Designing a nanobody against phosphoribosylglycinamide formyltransferase

The target is phosphoribosylglycinamide formyltransferase, an enzyme of purine biosynthesis. Its site for this nanobody is made of loops and helices, with hydrophobic patches and exposed backbone among several positively charged side chains. All structures and changes in binding described here are computed from predicted interfaces rather than measured.

Target sequence: MKKIAVFASGNGSNFQAIVENSHLGYEVDVLICNRPNAYVLERAKNLGINTYVFDHKKYKDRRIYEREIIEFLKDRDIKLIVLAGYMRLFSEVLLEKYDGRIINLHPSLLPDFPGVRAIEDAYNAKAKEMGVTIFYVDSGIDTGDIIVQEGFVYEDESLEDIEVKIHKLEHELYPKTIKAILEDM

Starting nanobody: QVQLVESGGGLVQPGGSLRLSCAASGFTISEATMSWVRQAPGEGFEWVSSIDPDGWKEDGDSAKGRFTTSRDDAKNTLYLQMSNLQPEDTGVYYCATRSEEDDYFSFGSWGQGTQVTVSS

A model of the two together, with the target as the first chain:
Amino acid sequence: MKKIAVFASGNGSNFQAIVENSHLGYEVDVLICNRPNAYVLERAKNLGINTYVFDHKKYKDRRIYEREIIEFLKDRDIKLIVLAGYMRLFSEVLLEKYDGRIINLHPSLLPDFPGVRAIEDAYNAKAKEMGVTIFYVDSGIDTGDIIVQEGFVYEDESLEDIEVKIHKLEHELYPKTIKAILEDM
Amino acid sequence: QVQLVESGGGLVQPGGSLRLSCAASGFTISEATMSWVRQAPGEGFEWVSSIDPDGWKEDGDSAKGRFTTSRDDAKNTLYLQMSNLQPEDTGVYYCATRSEEDDYFSFGSWGQGTQVTVSS
């Protein structure tokens, strides 16, 4: 069973979906979280997932904590890093160590609606299609290769209904994409 | 509708100083992590600095010791005080948001940018 590490900073609903779908053929070895009080830590506890918790504000340089994370992971045989609401930029230290093995998710059909309110922005713009993008993280900002996009046609649903549809799509697509990537390794 | 408008760029000699401003509307900047990002001609984007809701600041390598990010919550405005500018600092400077809402990471809204030119 190929192992992944999930990085998160906050609520962690995608982390929970990833763990709950591990029967697809991957193992979530550890949750890495930069906020000691984040709700995702309660999810990890309830799901029985190991955690590595740090406070990025206690470090003068992100390279220092990234080296500590790499040291923690070195004997865990992690094949893929999965970002699920992780709010810190990586330095070259972590990016180079896991080059081509870091993925992230955005709740729009990139390049459309790249903002933090992607779902609301698409709704207010009356976008014809809405959806989700999963992509590789590289040294650029928003320049990583797209792995998969899935969407649906907007049919005048309410914002609340759109949010439910997007979150369902995220929770289905992210675990399937993780499995597919790992199978090609 | 989120809007970010950068200003304060210009032409300056090496060693000079500039203060950039970013006026925000459509959201409260003290509730988001705000960043400065720059792009030199023909280059990718480079993160310059950030300030989080608590006021905690983090600087990129190029900014350490020379640039100071600050925020005026009453004016909903982000600032970048730049000193000892060098030709390598030439580029378009953008302010950008990041939010912890909804488990999504991205640089969200961006302004149109303001040009900083340091001529030798």

Residues are numbered sequentially along each chain, without an antibody numbering scheme. In the starting design, our first running best, the binder's CDR3 loop sets Tyr104, Phe105 and Phe107 against largely hydrophobic surfaces, while its Asp103 makes hydrogen bonds. In CDR2, Trp56 rests on target His56 and Lys57, and Asp52, Asp54 and Glu58 pair with the target's positive charges. Every mutation below is in the binder.

Trial 1. Q: What does Ser99Thr/Phe107Leu do in CDR3? A: Predicted affinity decreases. In the running best, Ser99 lies against target Val116, and Phe107 against target Leu89 and Ile141. The variant cannot be placed reliably, so its contacts are unknown. Leucine may cover the hydrophobic patch less well than a ring, though threonine's extra methyl could also matter.

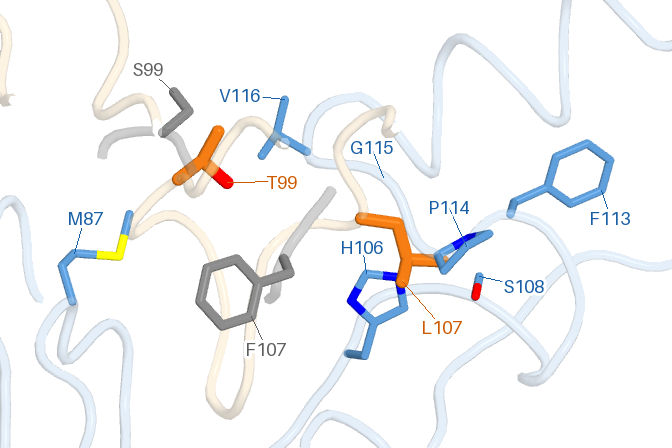
Ser99Thr/Phe107Leu laid onto the earlier pose, with old side chains gray, new ones orange, and target residues including Met87, Pro114 and Val116 blue. The close-ups each come from a single predicted structure, whose polar contacts are dashed; the text follows the consensus of the predictions, so the two can differ.

Trial 2. Q: How does Phe107Gln/Gly108Ser fare? A: It scores below the running best. A polar amide replaces the hydrophobic ring, and a side chain appears where Gly108 grazes target Gly115 and Val116. The new pose is uncertain, but lost packing and a stiffer loop are both plausible costs.

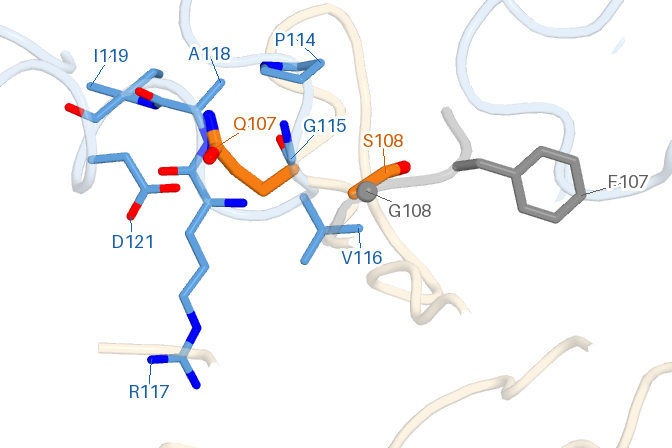
Phe107Gln/Gly108Ser laid onto the earlier pose, near target Gly115, Val116 and Arg117.

Trial 3. Q: What about Trp56Phe in CDR2? A: Predicted affinity is about the same, and the mutation is not kept. A smaller aromatic ring may be enough to replace tryptophan against target His56 and Lys57, although there is no dependable pose to confirm this.

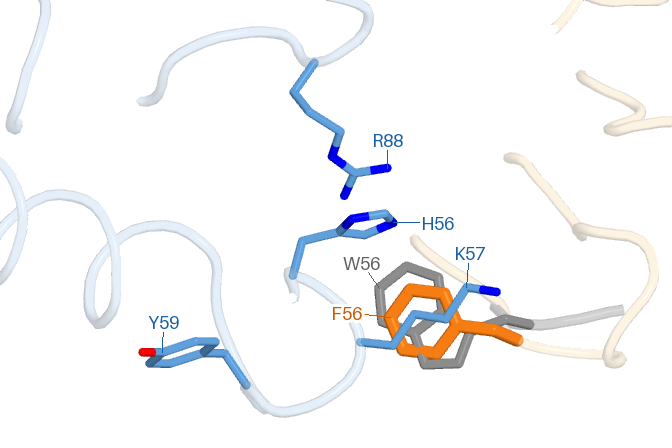
Trp56Phe with target His56, Lys57, Tyr59 and Arg88.

Trial 4. Q: What follows from Glu100Thr/Phe107Pro in CDR3? A: The variant is a poorer predicted binder. Neutral threonine cannot reproduce the salt bridge from Glu100 to target Arg35, while proline removes an aromatic ring and constrains the backbone. Either could be responsible, and the variant's contacts are unresolved.

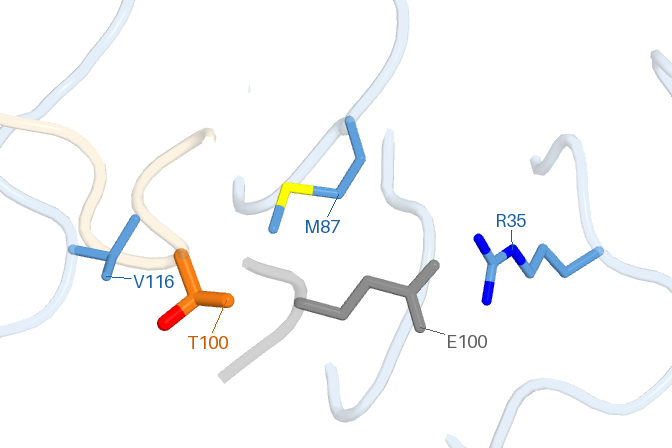
Glu100Thr laid onto the earlier pose, with target Arg35, Met87 and Val116.

Trial 5. Q: How does CDR3 respond to Phe105Trp? A: The design scores about level with the running best, which stays. Phe105 contacts target Tyr86, Met87, Arg88 and Leu89, and tryptophan keeps all of these except Arg88. There seems to be room for a larger ring, but no reward for it.

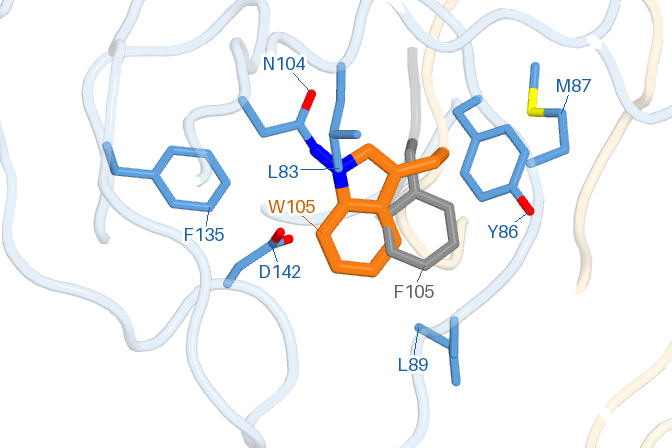
Phe105Trp with target Tyr86, Met87 and Leu89.

Trial 6. Q: What happens with Phe105Leu/Phe107Met? A: The nanobody is predicted to bind more weakly. Both phenylalanines touch target Leu89, and both replacements are hydrophobic but not aromatic. No clear pose emerges, yet the result suggests that hydrophobicity alone is insufficient for at least one position.

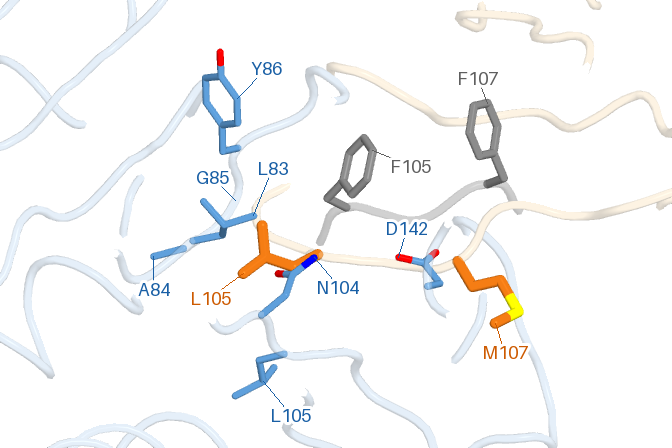
Phe105Leu/Phe107Met with target Gly85, Tyr86 and Asn104.

Trial 7. Q: What is the effect of Asp103Ala in CDR3? A: Predicted affinity decreases. Asp103 hydrogen-bonds to the backbone of target Gly12 and Ser13 and to the Ser13 side chain, while its own backbone bonds to that of target Gly85. A carboxylate suits such a cluster of backbone NH and hydroxyl donors. Alanine probably loses this anchor, though its placement is uncertain.

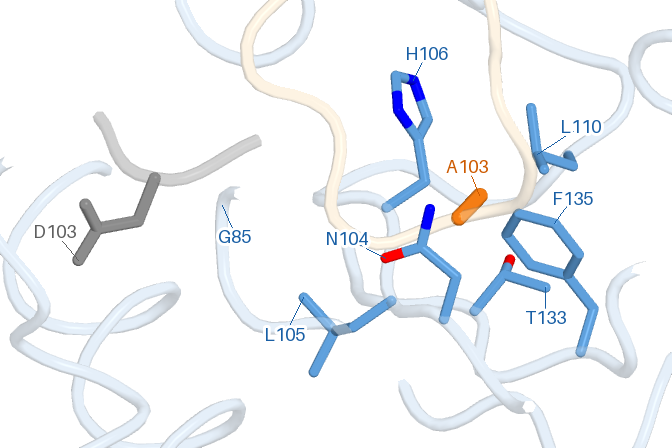
Asp103Ala laid onto the earlier pose, with target Gly85, Asn104 and His106.

Trial 8. Q: Where does Phe105Leu/Phe107Ile land? A: It scores below the running best. Branched side chains replace the flat rings that cover target Met87, Leu89 and Ile141, and no trustworthy pose results. As in trial 6, ring shape or size appears to matter, but the two positions cannot be separated.

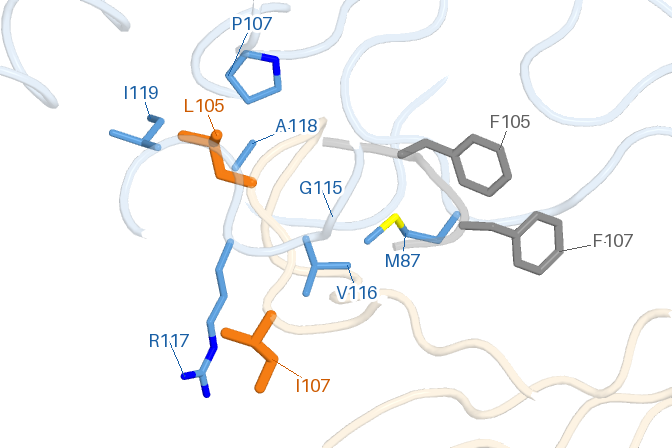
Phe105Leu/Phe107Ile laid onto the earlier pose, with target Met87, Pro107 and Val116.

Trial 9. Q: What comes of Trp56Gln/Tyr104His, spanning CDR2 and CDR3? A: This is a poorer predicted binder. Tyr104 lies against target Pro107 and hydrogen-bonds to target Glu170, which the shorter histidine may fail to reach. Glutamine also removes the ring facing target His56 and Lys57. With the new contacts unknown, either loss could explain the result.

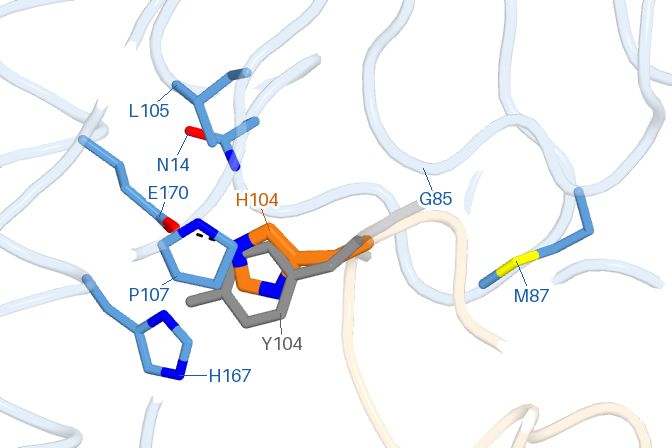
Tyr104His with target Pro107, His167 and Glu170.

Trial 10. Q: How does Glu58Ala/Gly108Asn compare? A: Predicted affinity is essentially unchanged, and the pair is not kept. Position 58 trades a salt bridge with target Arg88 for packing on Leu89, and Asn108 finds no lasting partner. The pose also shifts. Framework Trp47 leaves target Leu89 for Gly140 and Thr143, binder Asp52 switches from target Lys57 to Arg62, and binder Trp56 loses target His56. These gains and losses may cancel.

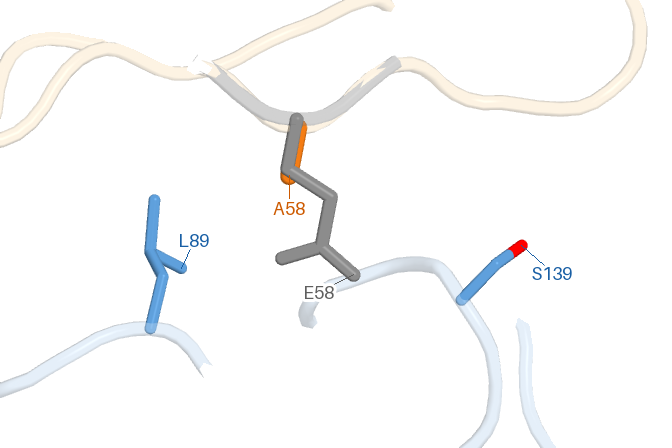
Glu58Ala with target Leu89 and Ser139, the old binder laid onto the new pose.

Trial 11. Q: What does Ser99Glu/Ser106His bring to CDR3? A: It scores about the same, so the running best stands. Ser99's packing on target Val116 and Ser106's hydrogen bond to the target Pro114 backbone give way to glancing contacts, Glu99 with target Met87 and His106 with target Val116. Neither serine seems essential.

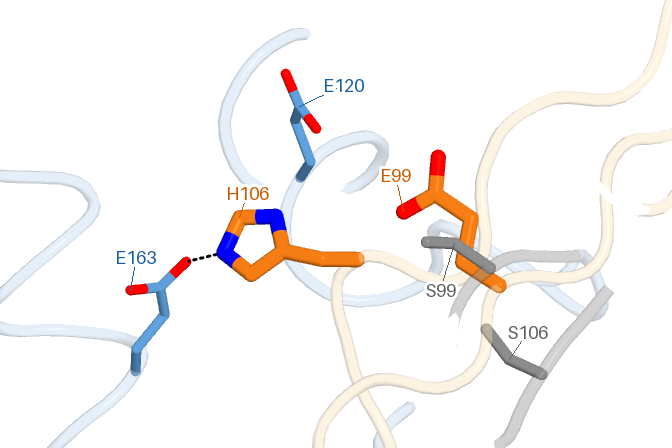
Ser99Glu/Ser106His with target Glu120 and Glu163, the old binder laid onto the new pose.

Trial 12. Q: What is the result of Trp56Leu? A: The variant is predicted to bind more weakly. It cannot be positioned with confidence, but comparison with the tolerated phenylalanine of trial 3 is useful. Target His56 and Lys57 appear to prefer a flat aromatic face to a branched aliphatic group.

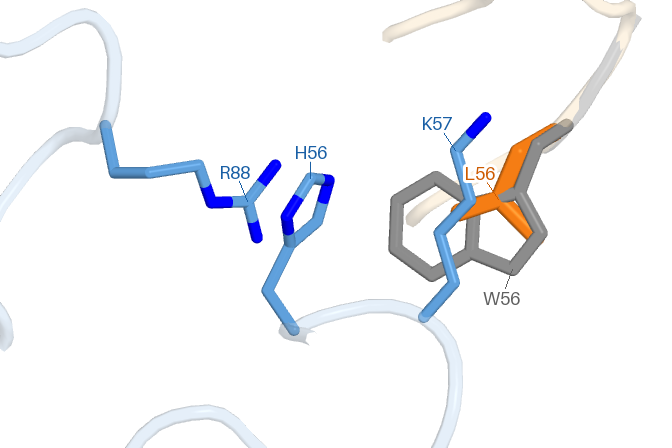
Trp56Leu laid onto the earlier pose, with target His56, Lys57 and Arg88.

Trial 13. Q: What happens with Arg98Tyr/Ser106Gly in CDR3? A: Predicted affinity increases, and this becomes the running best. Arg98 hydrogen-bonds to the target Met87 backbone but sits near the like charge of target Arg88. That bond and Ser106's bond to target Pro114 both disappear, leaving Tyr98 and Gly106 just brushing target Leu89 and Val116, respectively. The new contacts do not explain the gain. Relief of charge repulsion might, as might glycine's flexibility.

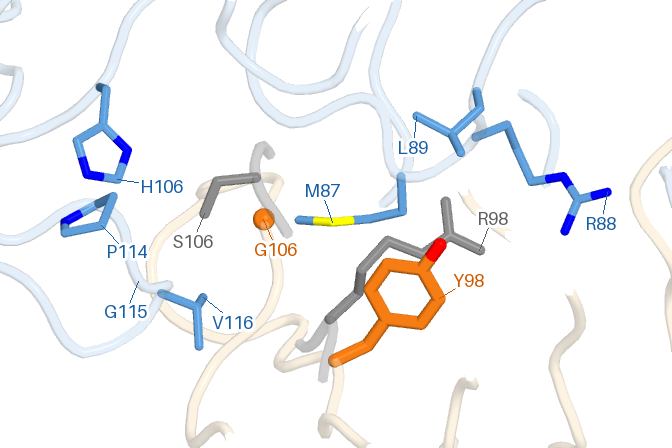
Arg98Tyr/Ser106Gly with target Met87, Arg88, Leu89, Pro114 and Val116.

Trial 14. Q: How does Trp56Asp/Phe105Leu fare? A: It scores far below the running best. Two rings are removed, one from target His56 and Lys57, the other from the target stretch Tyr86 to Leu89. The pose is unresolved, but any attraction between the new aspartate and Lys57 seems unable to make up for the lost packing.

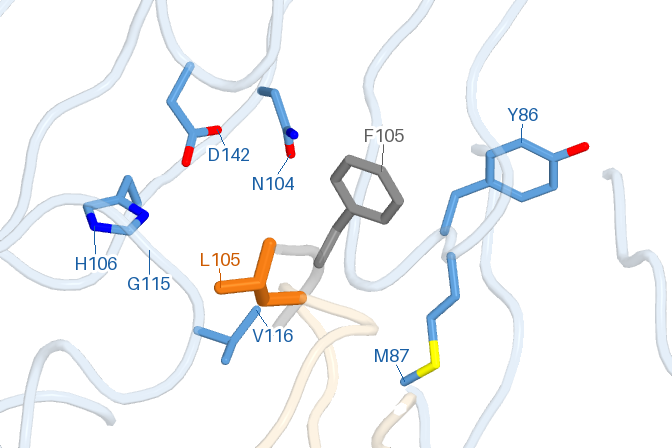
Phe105Leu with target Tyr86, Met87 and Val116.

Trial 15. Q: What about Glu101Tyr in CDR3? A: It is a far better predicted binder and becomes the running best. Glu101 has no stable contact, whereas tyrosine packs against target Val116 and Arg117 and hydrogen-bonds to target Glu120. A neutral ring with a hydroxyl donor probably suits this spot, where a carboxylate could be repelled by Glu120. Elsewhere, binder Tyr98 gains a hydrogen bond to the target Met87 backbone, and binder Asp102 gains one to target His167. Binder Ser99 and Phe105 lose their packing on target Val116 and Tyr86, respectively.

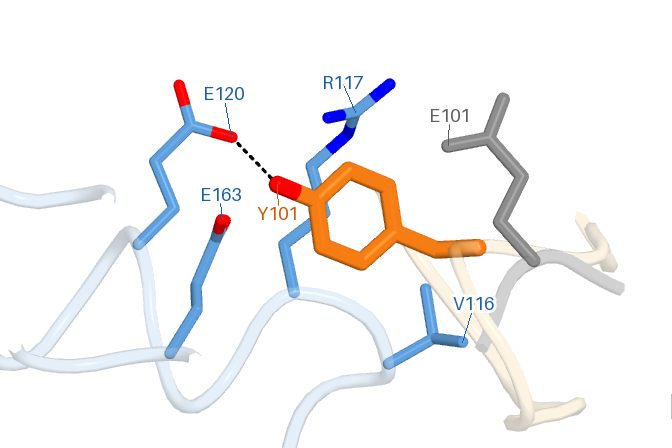
Glu101Tyr with target Val116, Arg117 and Glu120.

Trial 16. Q: What follows from Tyr101His/Phe105His? A: Predicted affinity decreases sharply. In the running best, Tyr101 reaches target Glu120, and Phe105 now sits against target Ser9, Gly10, Gly85 and Met87. Histidine is aromatic but smaller and more polar, so it may fill either place poorly. No reliable pose shows which matters more.

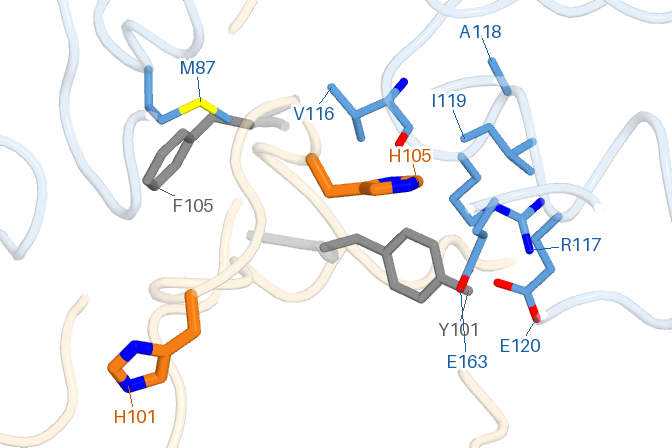
Tyr101His/Phe105His with target Met87, Val116, Arg117 and Glu120.

Trial 17. Q: Where does Tyr98Pro/Phe107Leu land? A: It is predicted to bind much more weakly. Tyr98 rests on target Met87 and bonds to its backbone, while Phe107 contacts target Ile141 and shares a backbone hydrogen bond with target Val116. The variant's contacts are unknown. Proline lacks tyrosine's reach and hydroxyl and may distort the loop, and leucine may pack less well.

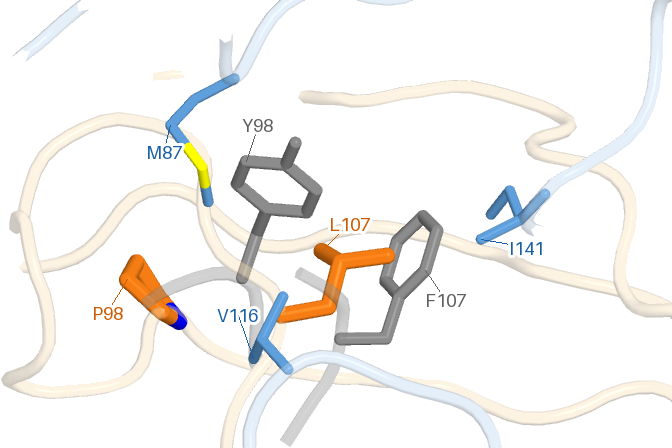
Tyr98Pro/Phe107Leu with target Met87, Val116 and Ile141.

Trial 18. Q: How does Asp52Glu/Ser99Glu compare? A: It is predicted to bind more tightly and is kept. In CDR2, Glu52 preserves the salt bridge to target Lys57. Where Ser99 only skims target Val116, Glu99 packs against it and forms a salt bridge with target Arg117. Binder Asp103 also gains a hydrogen bond to target Asn11 and packing on target His167. The new bridge is a plausible cause, but neither mutation is tested alone. Glu99 makes no such bridge in trial 11, so its value may depend on the surrounding loop.

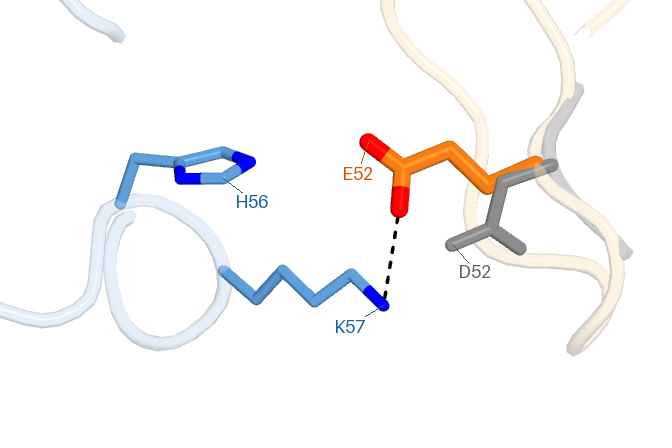
Asp52Glu with target His56 and Lys57.

The overall best design carries Asp52Glu/Arg98Tyr/Ser99Glu/Glu101Tyr/Ser106Gly. It is a far better predicted binder than the start, and its interface is modelled with confidence.

Final nanobody: QVQLVESGGGLVQPGGSLRLSCAASGFTISEATMSWVRQAPGEGFEWVSSIEPDGWKEDGDSAKGRFTTSRDDAKNTLYLQMSNLQPEDTGVYYCATYEEYDDYFGFGSWGQGTQVTVSS

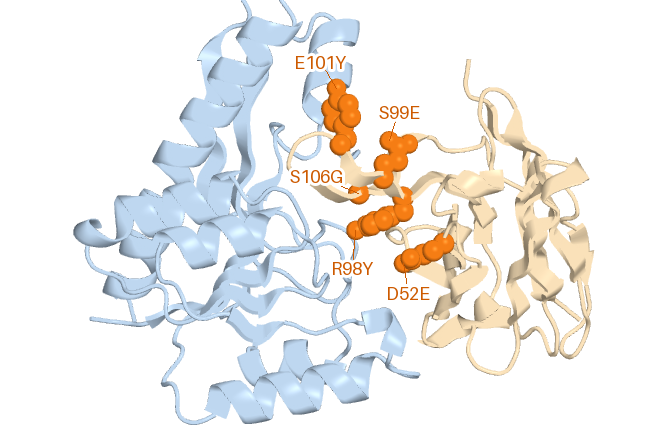
The final complex, with the target pale blue, the binder pale orange and the side chains that differ from the start as orange spheres.

Against this target, the predictions favor an aromatic-rich CDR3. The clearest gain is binder Tyr101, against target Val116 and Arg117. Binder Tyr98 and Phe105 lie on target Met87, Tyr104 reaches target His167 and Glu170, and Phe107 covers target Ile141, though the evidence for these comes mostly from paired mutations. Position 105 also accepts tryptophan in the starting design, and position 56 in CDR2 does about equally well with tryptophan or phenylalanine.

Around these rings, the predictions favor Asp103 as a hydrogen-bonding anchor at target Asn11 and Ser13. They also favor acids that meet the target's positive charges: binder positions 52 and 54 at Lys57, 99 at Arg117 and 100 at Arg35. The salt bridge from binder Glu58 appears dispensable. The changes to avoid are stripping the carboxylate from position 103, replacing the interface rings with aliphatic or smaller polar side chains, and, more tentatively, placing a positive charge beside target Arg88.